Side-chain swaps in a nanobody against a DUF4314 domain

The surface covered by the binder was a set of strands and neighbouring loops on a DUF4314 domain-containing protein from Schlesneria, where hydrophobic side chains lay beside polar and charged ones. The binder was a 118-residue nanobody, numbered here sequentially along its chain. Every structure, and every gain, loss or tie described below, was estimated by computation rather than measured.

Target sequence: MARKKASGGLEGKRIRVRDGVTSPEFADVSFGGWTGVVTEVTGKPPSLKLVIEWDGETLGKMPRDYVTRCESQQLFYQMACLNEADVELLG

Starting nanobody: QVQLVQSGGGLVQAGGSLRLSCAASVRTFSELTLGWYRQAPGKQRELVADIDSDGDTDYADSGKGRFTISRDNAKNTVYLQMNRLKPEDTAVYYCHALSPYDVAIFAWGQGTQVTVSS

In silico complex, binder last:
Amino acid sequence: MARKKASGGLEGKRIRVRDGVTSPEFADVSFGGWTGVVTEVTGKPPSLKLVIEWDGETLGKMPRDYVTRCESQQLFYQMACLNEADVELLG
Amino acid sequence: QVQLVQSGGGLVQAGGSLRLSCAASVRTFSELTLGWYRQAPGKQRELVADIDSDGDTDYADSGKGRFTISRDNAKNTVYLQMNRLKPEDTAVYYCHALSPYDVAIFAWGQGTQVTVSS
């Protein structure tokens, strides 16, 4: 990964989204339990924002309605931005 | 809601240059981290370069030394200058904008094709 600055080493880490977290764009869509890899970090501790690329397991279970809604608004459903507090590290 | 409109791109011979542009429709442009990703057929979208609100830049190894990201806050525009292009640089290039304050501000441009012929 290209960025290592104020990320706290989070770029490249696998994460799982905590229960109760919803899409910032669609509050009715739950991201809880989704997994992916952090590709980019912005902000400053303790308020880091993480860009996450969803893994194949998450893409395979992703609600079709969410994908369609993303495409209709030119959002890239394969990635999302979440607060650091909304995820937990895996391994 | 942030809208990003890309321009530039196209077909170029190996060794040539292109400049990509991305204009943002947002009042807080100067606060955003802006960047470019690319996606070649059959591959995942990968970060190429980004530039934060302080003007600090970071580059993926694949374009380091050949690509330059820059921003013009007066024009709400981010640029990617790509020099000494190689066939391996062929991909759809996407700009993105990302707020350090608001997770809902993570937006993508429509994409532009860059094709580098040998």
């Amino acid at each position: 990964m290209a960025r290592k600055k104020a990320s706290g080493g989070l770029e490249g880490k696998r994460i799982r989204v905590r229960d109760g977290v919803t899409s910032p764009e669609f509050a009715d869509v739950s991201f809880g339990g989704w997994t992916g890899v952090v590709t980019e970090v912005t902000g400053k501790p303790p308020s880091l924002k993480l860009v996450i690329e969803w893994d194949g397991e998450t893409l395979g279970k992703m609600p079709r309605d969410y994908v369609t809604r993303c495409e209709s608004q030119q959002l890239f459903y394969q990635m999302a931005c979440l607060n650091e507090a909304d995820v937990e590290l895996l391994g | 809601q942030v809208q990003l409109v890309q321009s530039g791109g196209g077909l170029v011979q190996a060794g040539g240059s292109l400049r990509l542009s991305c204009a943002a429709s947002v009042r807080t442009f100067s606060e955003l981290t802006l960047g470019w990703y690319r996606q070649a057929p059959g591959k995942q979208r990968e970060l190429v370069a980004d530039i934060d609100s302080d003007g600090d830049t970071d580059y993926a190894d694949s374009g380091k030394g050949r690509f330059t990201i820059s921003r013009d806050n007066a024009k709400n525009t981010v640029y990617l200058q790509m020099n000494r292009l190689k066939p391996e640089d062929t991909a759809v290039y996407y700009c993105h904008a990302l707020s350090p304050y608001d997770v809902a501000i993570f937006a993508w441009g429509q994409g532009t094709q860059v094709t580098v012929s040998s």

Each swap was made in the nanobody, on the current lead (the best design up to that point), and judged against that lead.

1. Phe106→Ile was predicted to bind worse. In CDR3, the phenylalanine ring had rested against the target's Val51, Met79, Ala80 and Cys81, whereas the variant could not be placed reliably. A smaller, branched side chain may have been a poor substitute for a flat ring on this hydrophobic patch.

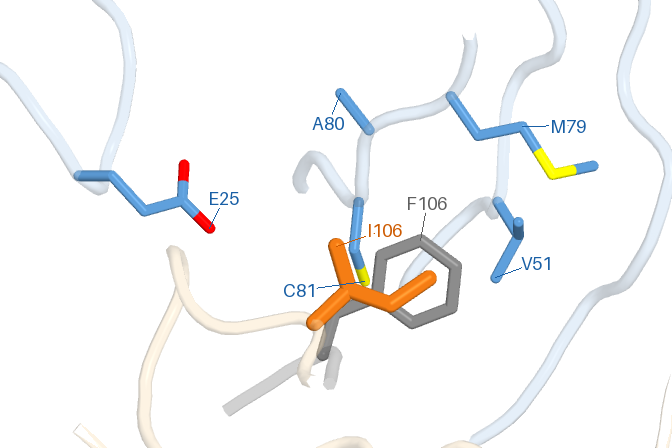
Phe106→Ile near target Val51, Met79, Ala80 and Cys81, with the old side chain gray, the new one orange and target residues blue. Dashes in these pictures mark polar contacts in a single prediction; the text goes by what most predictions agree on, which may be fewer bonds.

2. With Asp50→Gly, predicted affinity increased. The CDR2 aspartate had sat close to the target's Glu40, putting two negative charges together. Glycine made no lasting target contact, so the gain probably came from removing the repulsion. This variant became the current lead.

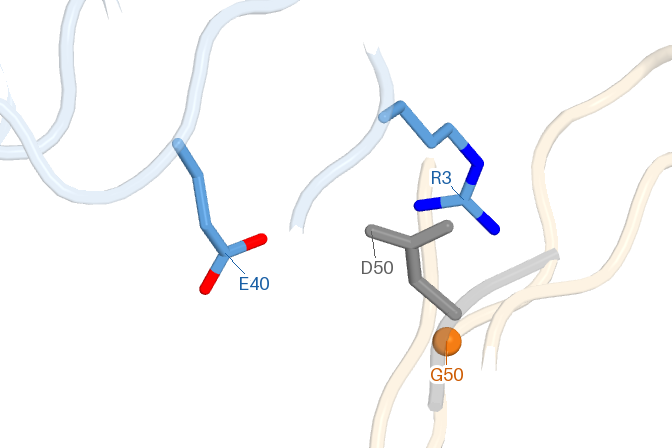
Asp50→Gly, with target Arg3 and Glu40.

3. Tyr59→Leu was expected to be a much weaker binder. The backbone of this CDR2 tyrosine had formed a hydrogen bond with the backbone of the target's Met1. Leucine kept no steady hold on the target, although the binder's Thr33 gained packing against target Thr42. Since the lost bond had not involved the side chain, any effect on it was presumably indirect.

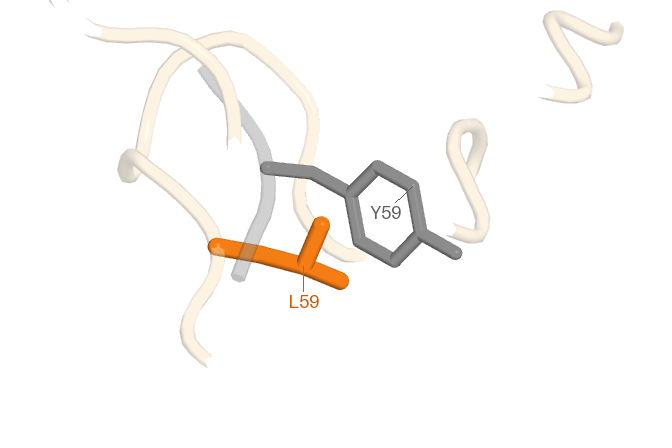
Tyr59→Leu, with no target residue near enough to draw.

4. Ser99→Lys came out far behind in the prediction. The CDR3 serine had only grazed the target's Thr42 and Lys49, and with lysine the modelled complex was uncertain. So little contact was at stake that a disturbance of the loop's shape seemed a plausible cause.

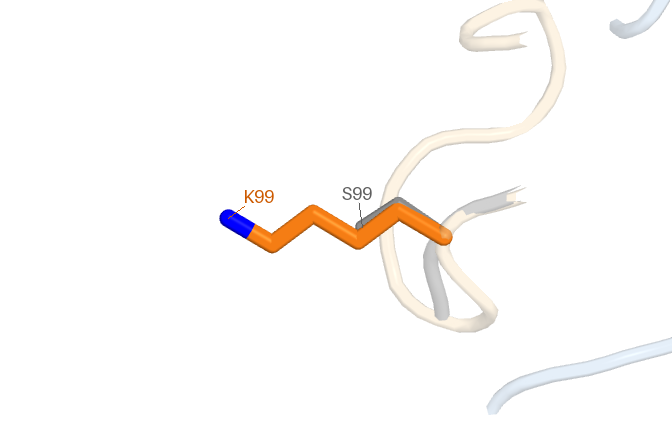
Ser99→Lys, laid onto the earlier design's pose, with no target residue in drawing range.

5. Tyr59→Ile left predicted affinity about the same, and the current lead stayed. Like leucine, isoleucine lost the backbone hydrogen bond to target Met1 and made no consistent contact. Losing that bond therefore could not by itself account for the leucine result.

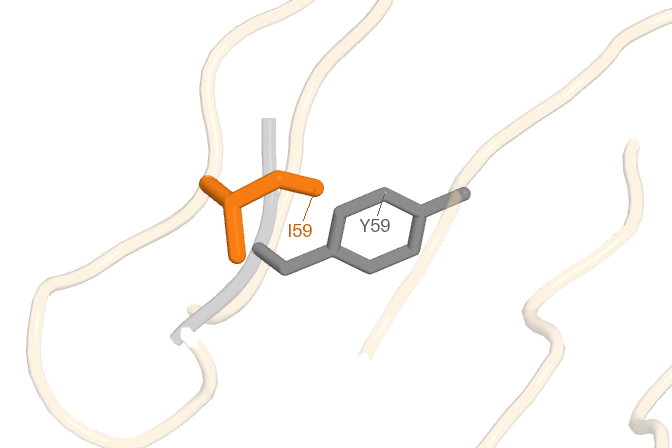
Tyr59→Ile, with no target residue close enough to appear.

6. For Val103→Trp, predicted affinity decreased sharply. This CDR3 valine had nestled among the target's Pro24, Lys49, Cys81, Leu82 and Asn83. The tryptophan variant had no dependable binding position, suggesting that the double ring was too large for a space that suited valine.

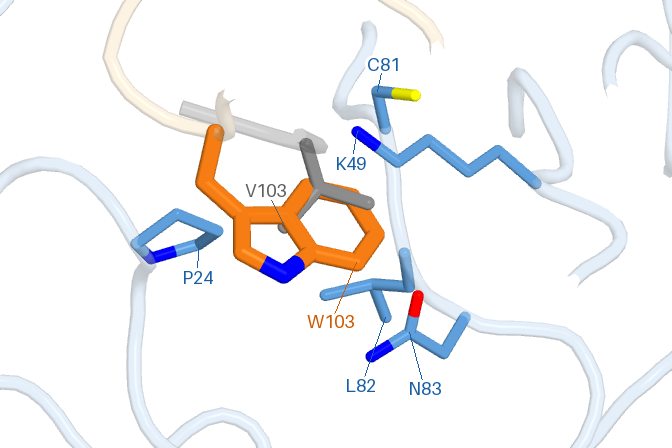
Val103→Trp among target Pro24, Lys49, Cys81, Leu82 and Asn83.

7. Phe106→Met was predicted to bind much worse. Methionine reached the same target residues as phenylalanine: Val51, Met79, Ala80 and Cys81. The contacts thus did not explain the drop, though a flexible chain may have filled the site less snugly than a rigid ring.

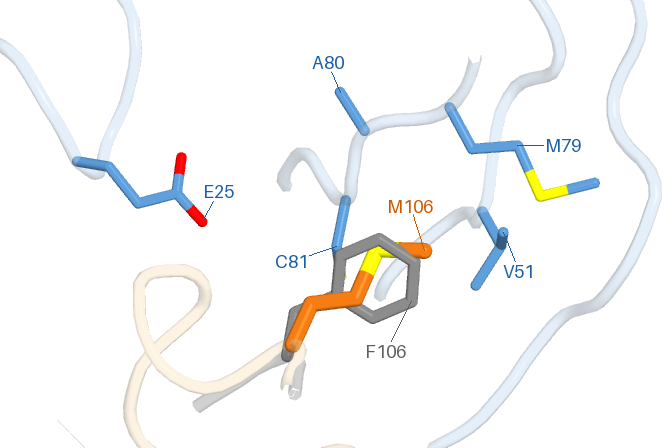
Phe106→Met, with target Glu25, Val51, Met79, Ala80 and Cys81.

8. Tyr59→Arg came out behind in the prediction. Again the backbone bond to target Met1 disappeared, and arginine found no regular partner. All three replacements had lost the same contact with different outcomes, so their order remained unexplained.

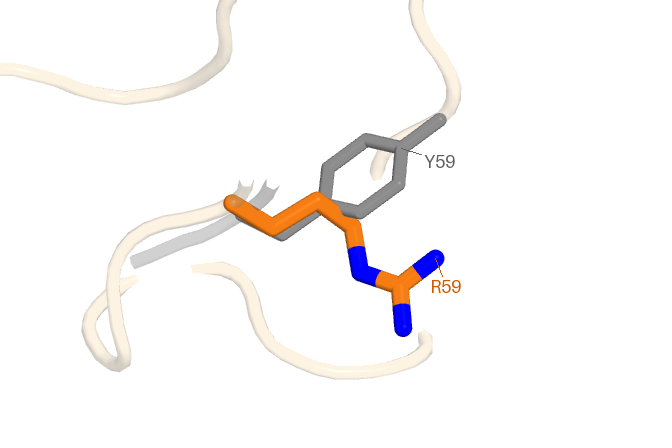
Tyr59→Arg, with the old binder laid onto the new pose and no target residue near enough to draw.

9. Phe106→Trp was expected to be a far weaker binder. Where phenylalanine had fitted against target Val51 and the stretch from Met79 to Cys81, tryptophan left the docking in doubt. Aromatic character alone was apparently not enough, and the ring's size and shape seemed to matter too.

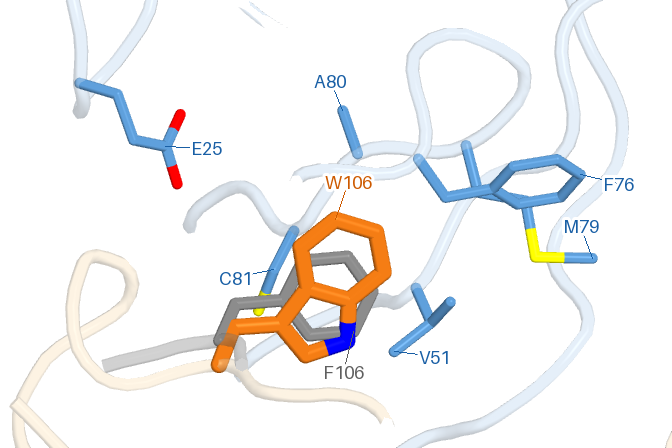
Phe106→Trp, with target Glu25, Val51, Phe76, Met79, Ala80 and Cys81.

10. Predicted affinity decreased steeply with Ser99→Tyr. Serine's light contact with target Thr42 and Lys49 gave way to a complex that could not be modelled with confidence. A neutral ring had fared as poorly as lysine, which argued against charge as the shared cause.

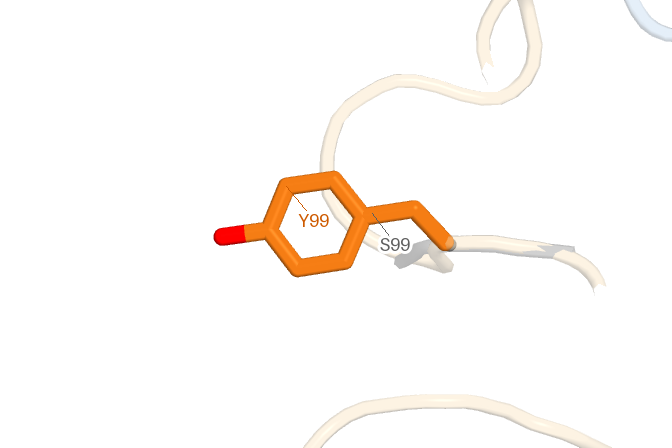
Ser99→Tyr, laid onto the earlier design's pose, with no target residue close enough to show.

11. Ala104→Ser was predicted to bind better and became the current lead, with Gly50 retained. Both side chains at this CDR3 position merely brushed the target's Pro24 and Glu25. A small hydroxyl group may have suited this partly polar edge, but no new contact accounted for the gain.

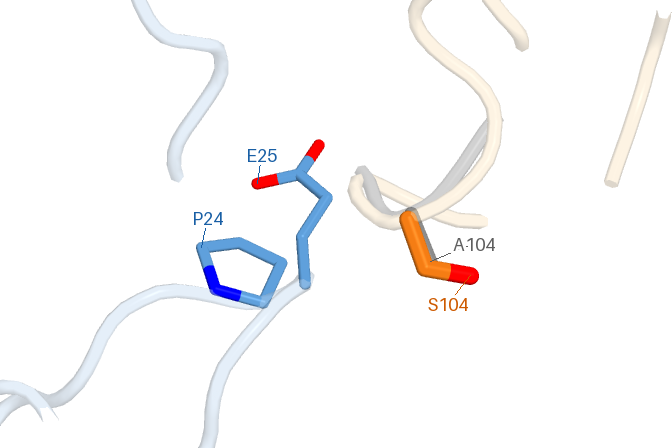
Ala104→Ser beside target Pro24 and Glu25.

12. Pro100→Leu fell far behind in the prediction. The CDR3 proline had lightly touched the target's Thr42, Gly43, Ser47 and Lys49. Leucine pressed against Thr42, Gly43 and Lys49, and its backbone formed a hydrogen bond to Lys49. However, the binder shifted, and its Val103 lost contact with target Cys81, Leu82 and Asn83. The local gains seemed to have cost a more valuable fit nearby.

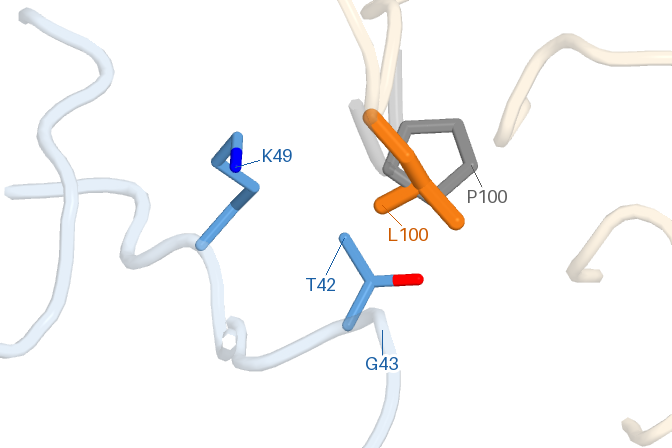
Pro100→Leu, with target Thr42, Gly43 and Lys49.

13. Phe106→Leu was predicted to bind far worse. Leucine kept target Ala80 and Cys81 but no longer reached Val51 or Met79. The binder's Leu98 picked up contact with Val51, which apparently did not compensate for the incomplete coverage of the patch.

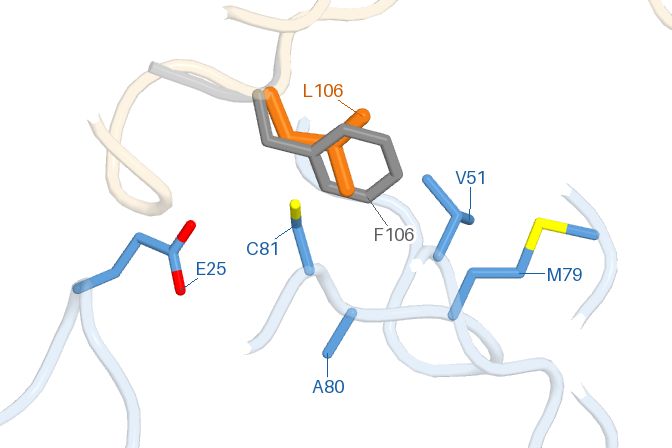
Phe106→Leu, with target Glu25, Val51, Met79, Ala80 and Cys81.

14. With Ser99→Gly, predicted affinity decreased greatly. Serine had been only marginally in contact with target Thr42 and Lys49, yet without it no trustworthy arrangement emerged. Since both larger and smaller residues had done badly, serine probably helped to hold CDR3 in shape.

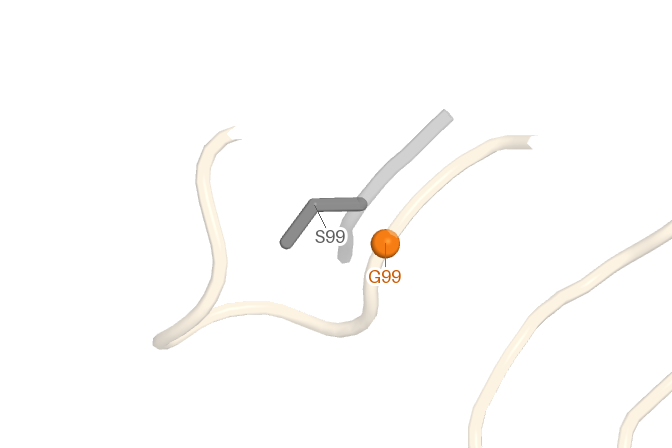
Ser99→Gly, with no target residue within drawing distance.

15. Asp102→Tyr was expected to be a much weaker binder. The CDR3 aspartate had just skimmed the target's Lys49, and the variant's placement was unreliable. The swap may have removed a loose attraction between opposite charges or upset the loop, but the contacts could not settle this.

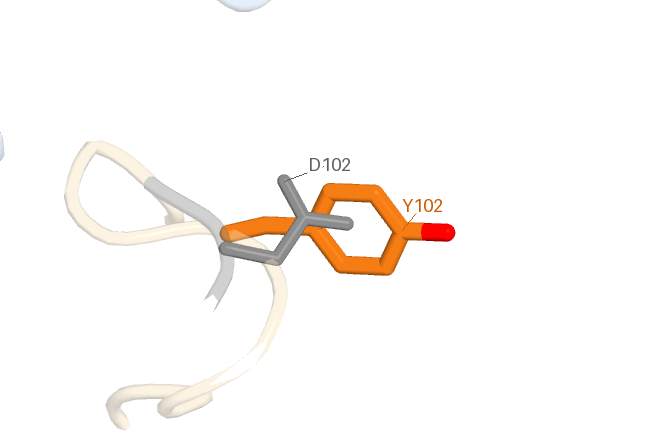
Asp102→Tyr, laid onto the earlier design's pose, with no target residue near enough to draw.

16. His96→Arg came out ahead in the prediction. At the base of CDR3, histidine had formed a hydrogen bond with target Glu40. The longer, positively charged arginine made a salt bridge instead, and the binder's Leu98 gained contacts with target Val51 and Cys81. As with Asp50→Gly, a better charge match to Glu40 was the likely benefit. The variant became the current lead, keeping Gly50 and Ser104.

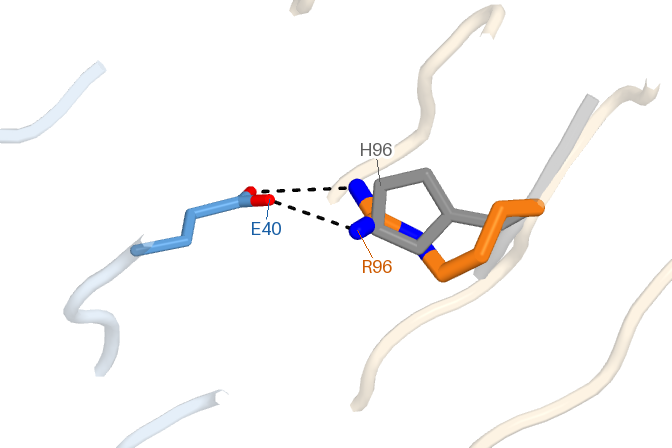
His96→Arg, with target Glu40.

17. Tyr101→Leu was predicted to bind about as well as the current lead and was not carried forward. Either side chain at this CDR3 position made only glancing contact with target Lys49, so the ring appeared to contribute little.

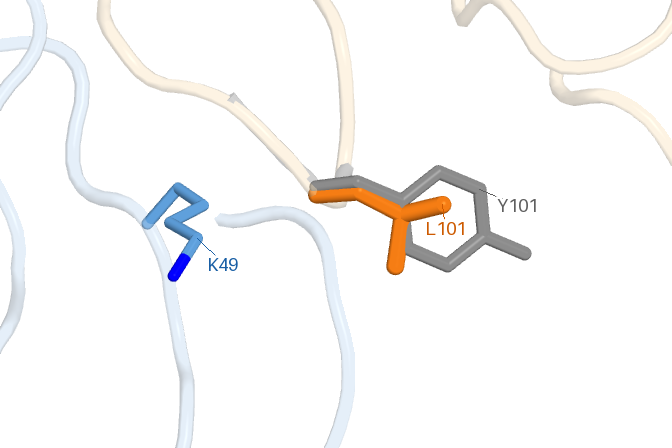
Tyr101→Leu near target Lys49.

18. Phe106→Leu, this time alongside Arg96, came out far behind in the prediction. Leucine left the patch that phenylalanine had covered and only grazed target Leu75, while the whole binder shifted. The binder's Thr33, Gln44 and Leu47 gained packing against target Thr42, Glu53 and Glu40, respectively. Its Leu47 lost target Met1, and its Leu98 lost Thr42 and Val51. The ring seemed to have been helping to hold the entire nanobody in position.

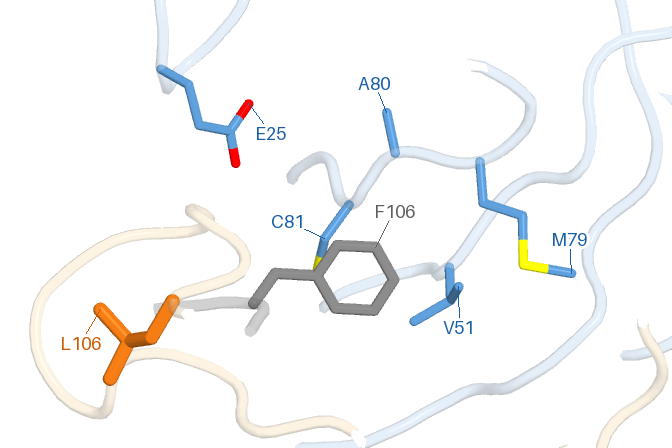
Phe106→Leu in the Arg96 design, with target Glu25, Val51, Met79, Ala80 and Cys81.

The best design overall was variant 16, which carried Asp50→Gly + His96→Arg + Ala104→Ser. It was predicted to bind far better than the starting nanobody, and its interface was modelled with confidence.

Final nanobody: QVQLVQSGGGLVQAGGSLRLSCAASVRTFSELTLGWYRQAPGKQRELVAGIDSDGDTDYADSGKGRFTISRDNAKNTVYLQMNRLKPEDTAVYYCRALSPYDVSIFAWGQGTQVTVSS

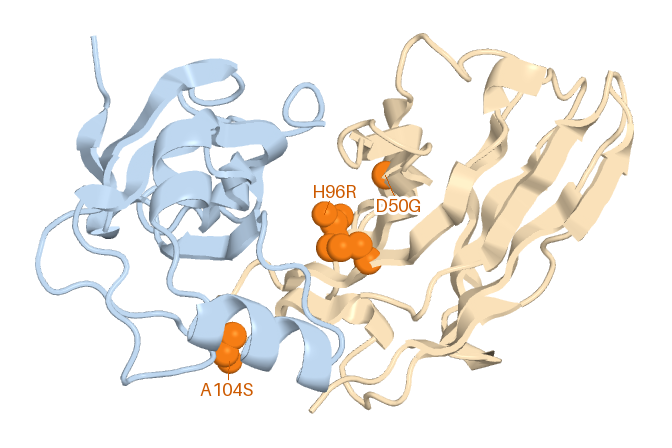
The whole final complex, with the target pale blue, the binder pale orange and the side chains that differ from the start as orange spheres.

For this target, the predictions favored closely fitted hydrophobic side chains in CDR3. The binder's Phe106 covered target Val51, Met79, Ala80 and Cys81, and compact Val103 sat between target Pro24, Lys49 and residues 81 to 83. Opposite target Glu40, they favored a positive arginine at binder position 96 and glycine in place of the acid at position 50. Serine was preferred to alanine at 104.

Other contacts supported the final model but were not tested by swaps. The binder's Leu98 lay against target Glu40, Thr42, Val51 and Cys81, and its Thr33 formed a hydrogen bond with Thr42. Its framework residues Tyr37, Arg45 and Trp108 together covered target Phe76 and Met79, while its Asp52 and Asp54 formed salt bridges with target Lys5.

The predictions argued against negative charge near target Glu40, tryptophan's bulk at binder position 103, and every replacement tried for Phe106. They also favored keeping the binder's Ser99, Pro100 and Asp102, despite their light contacts, and gave no reason to replace its Tyr59.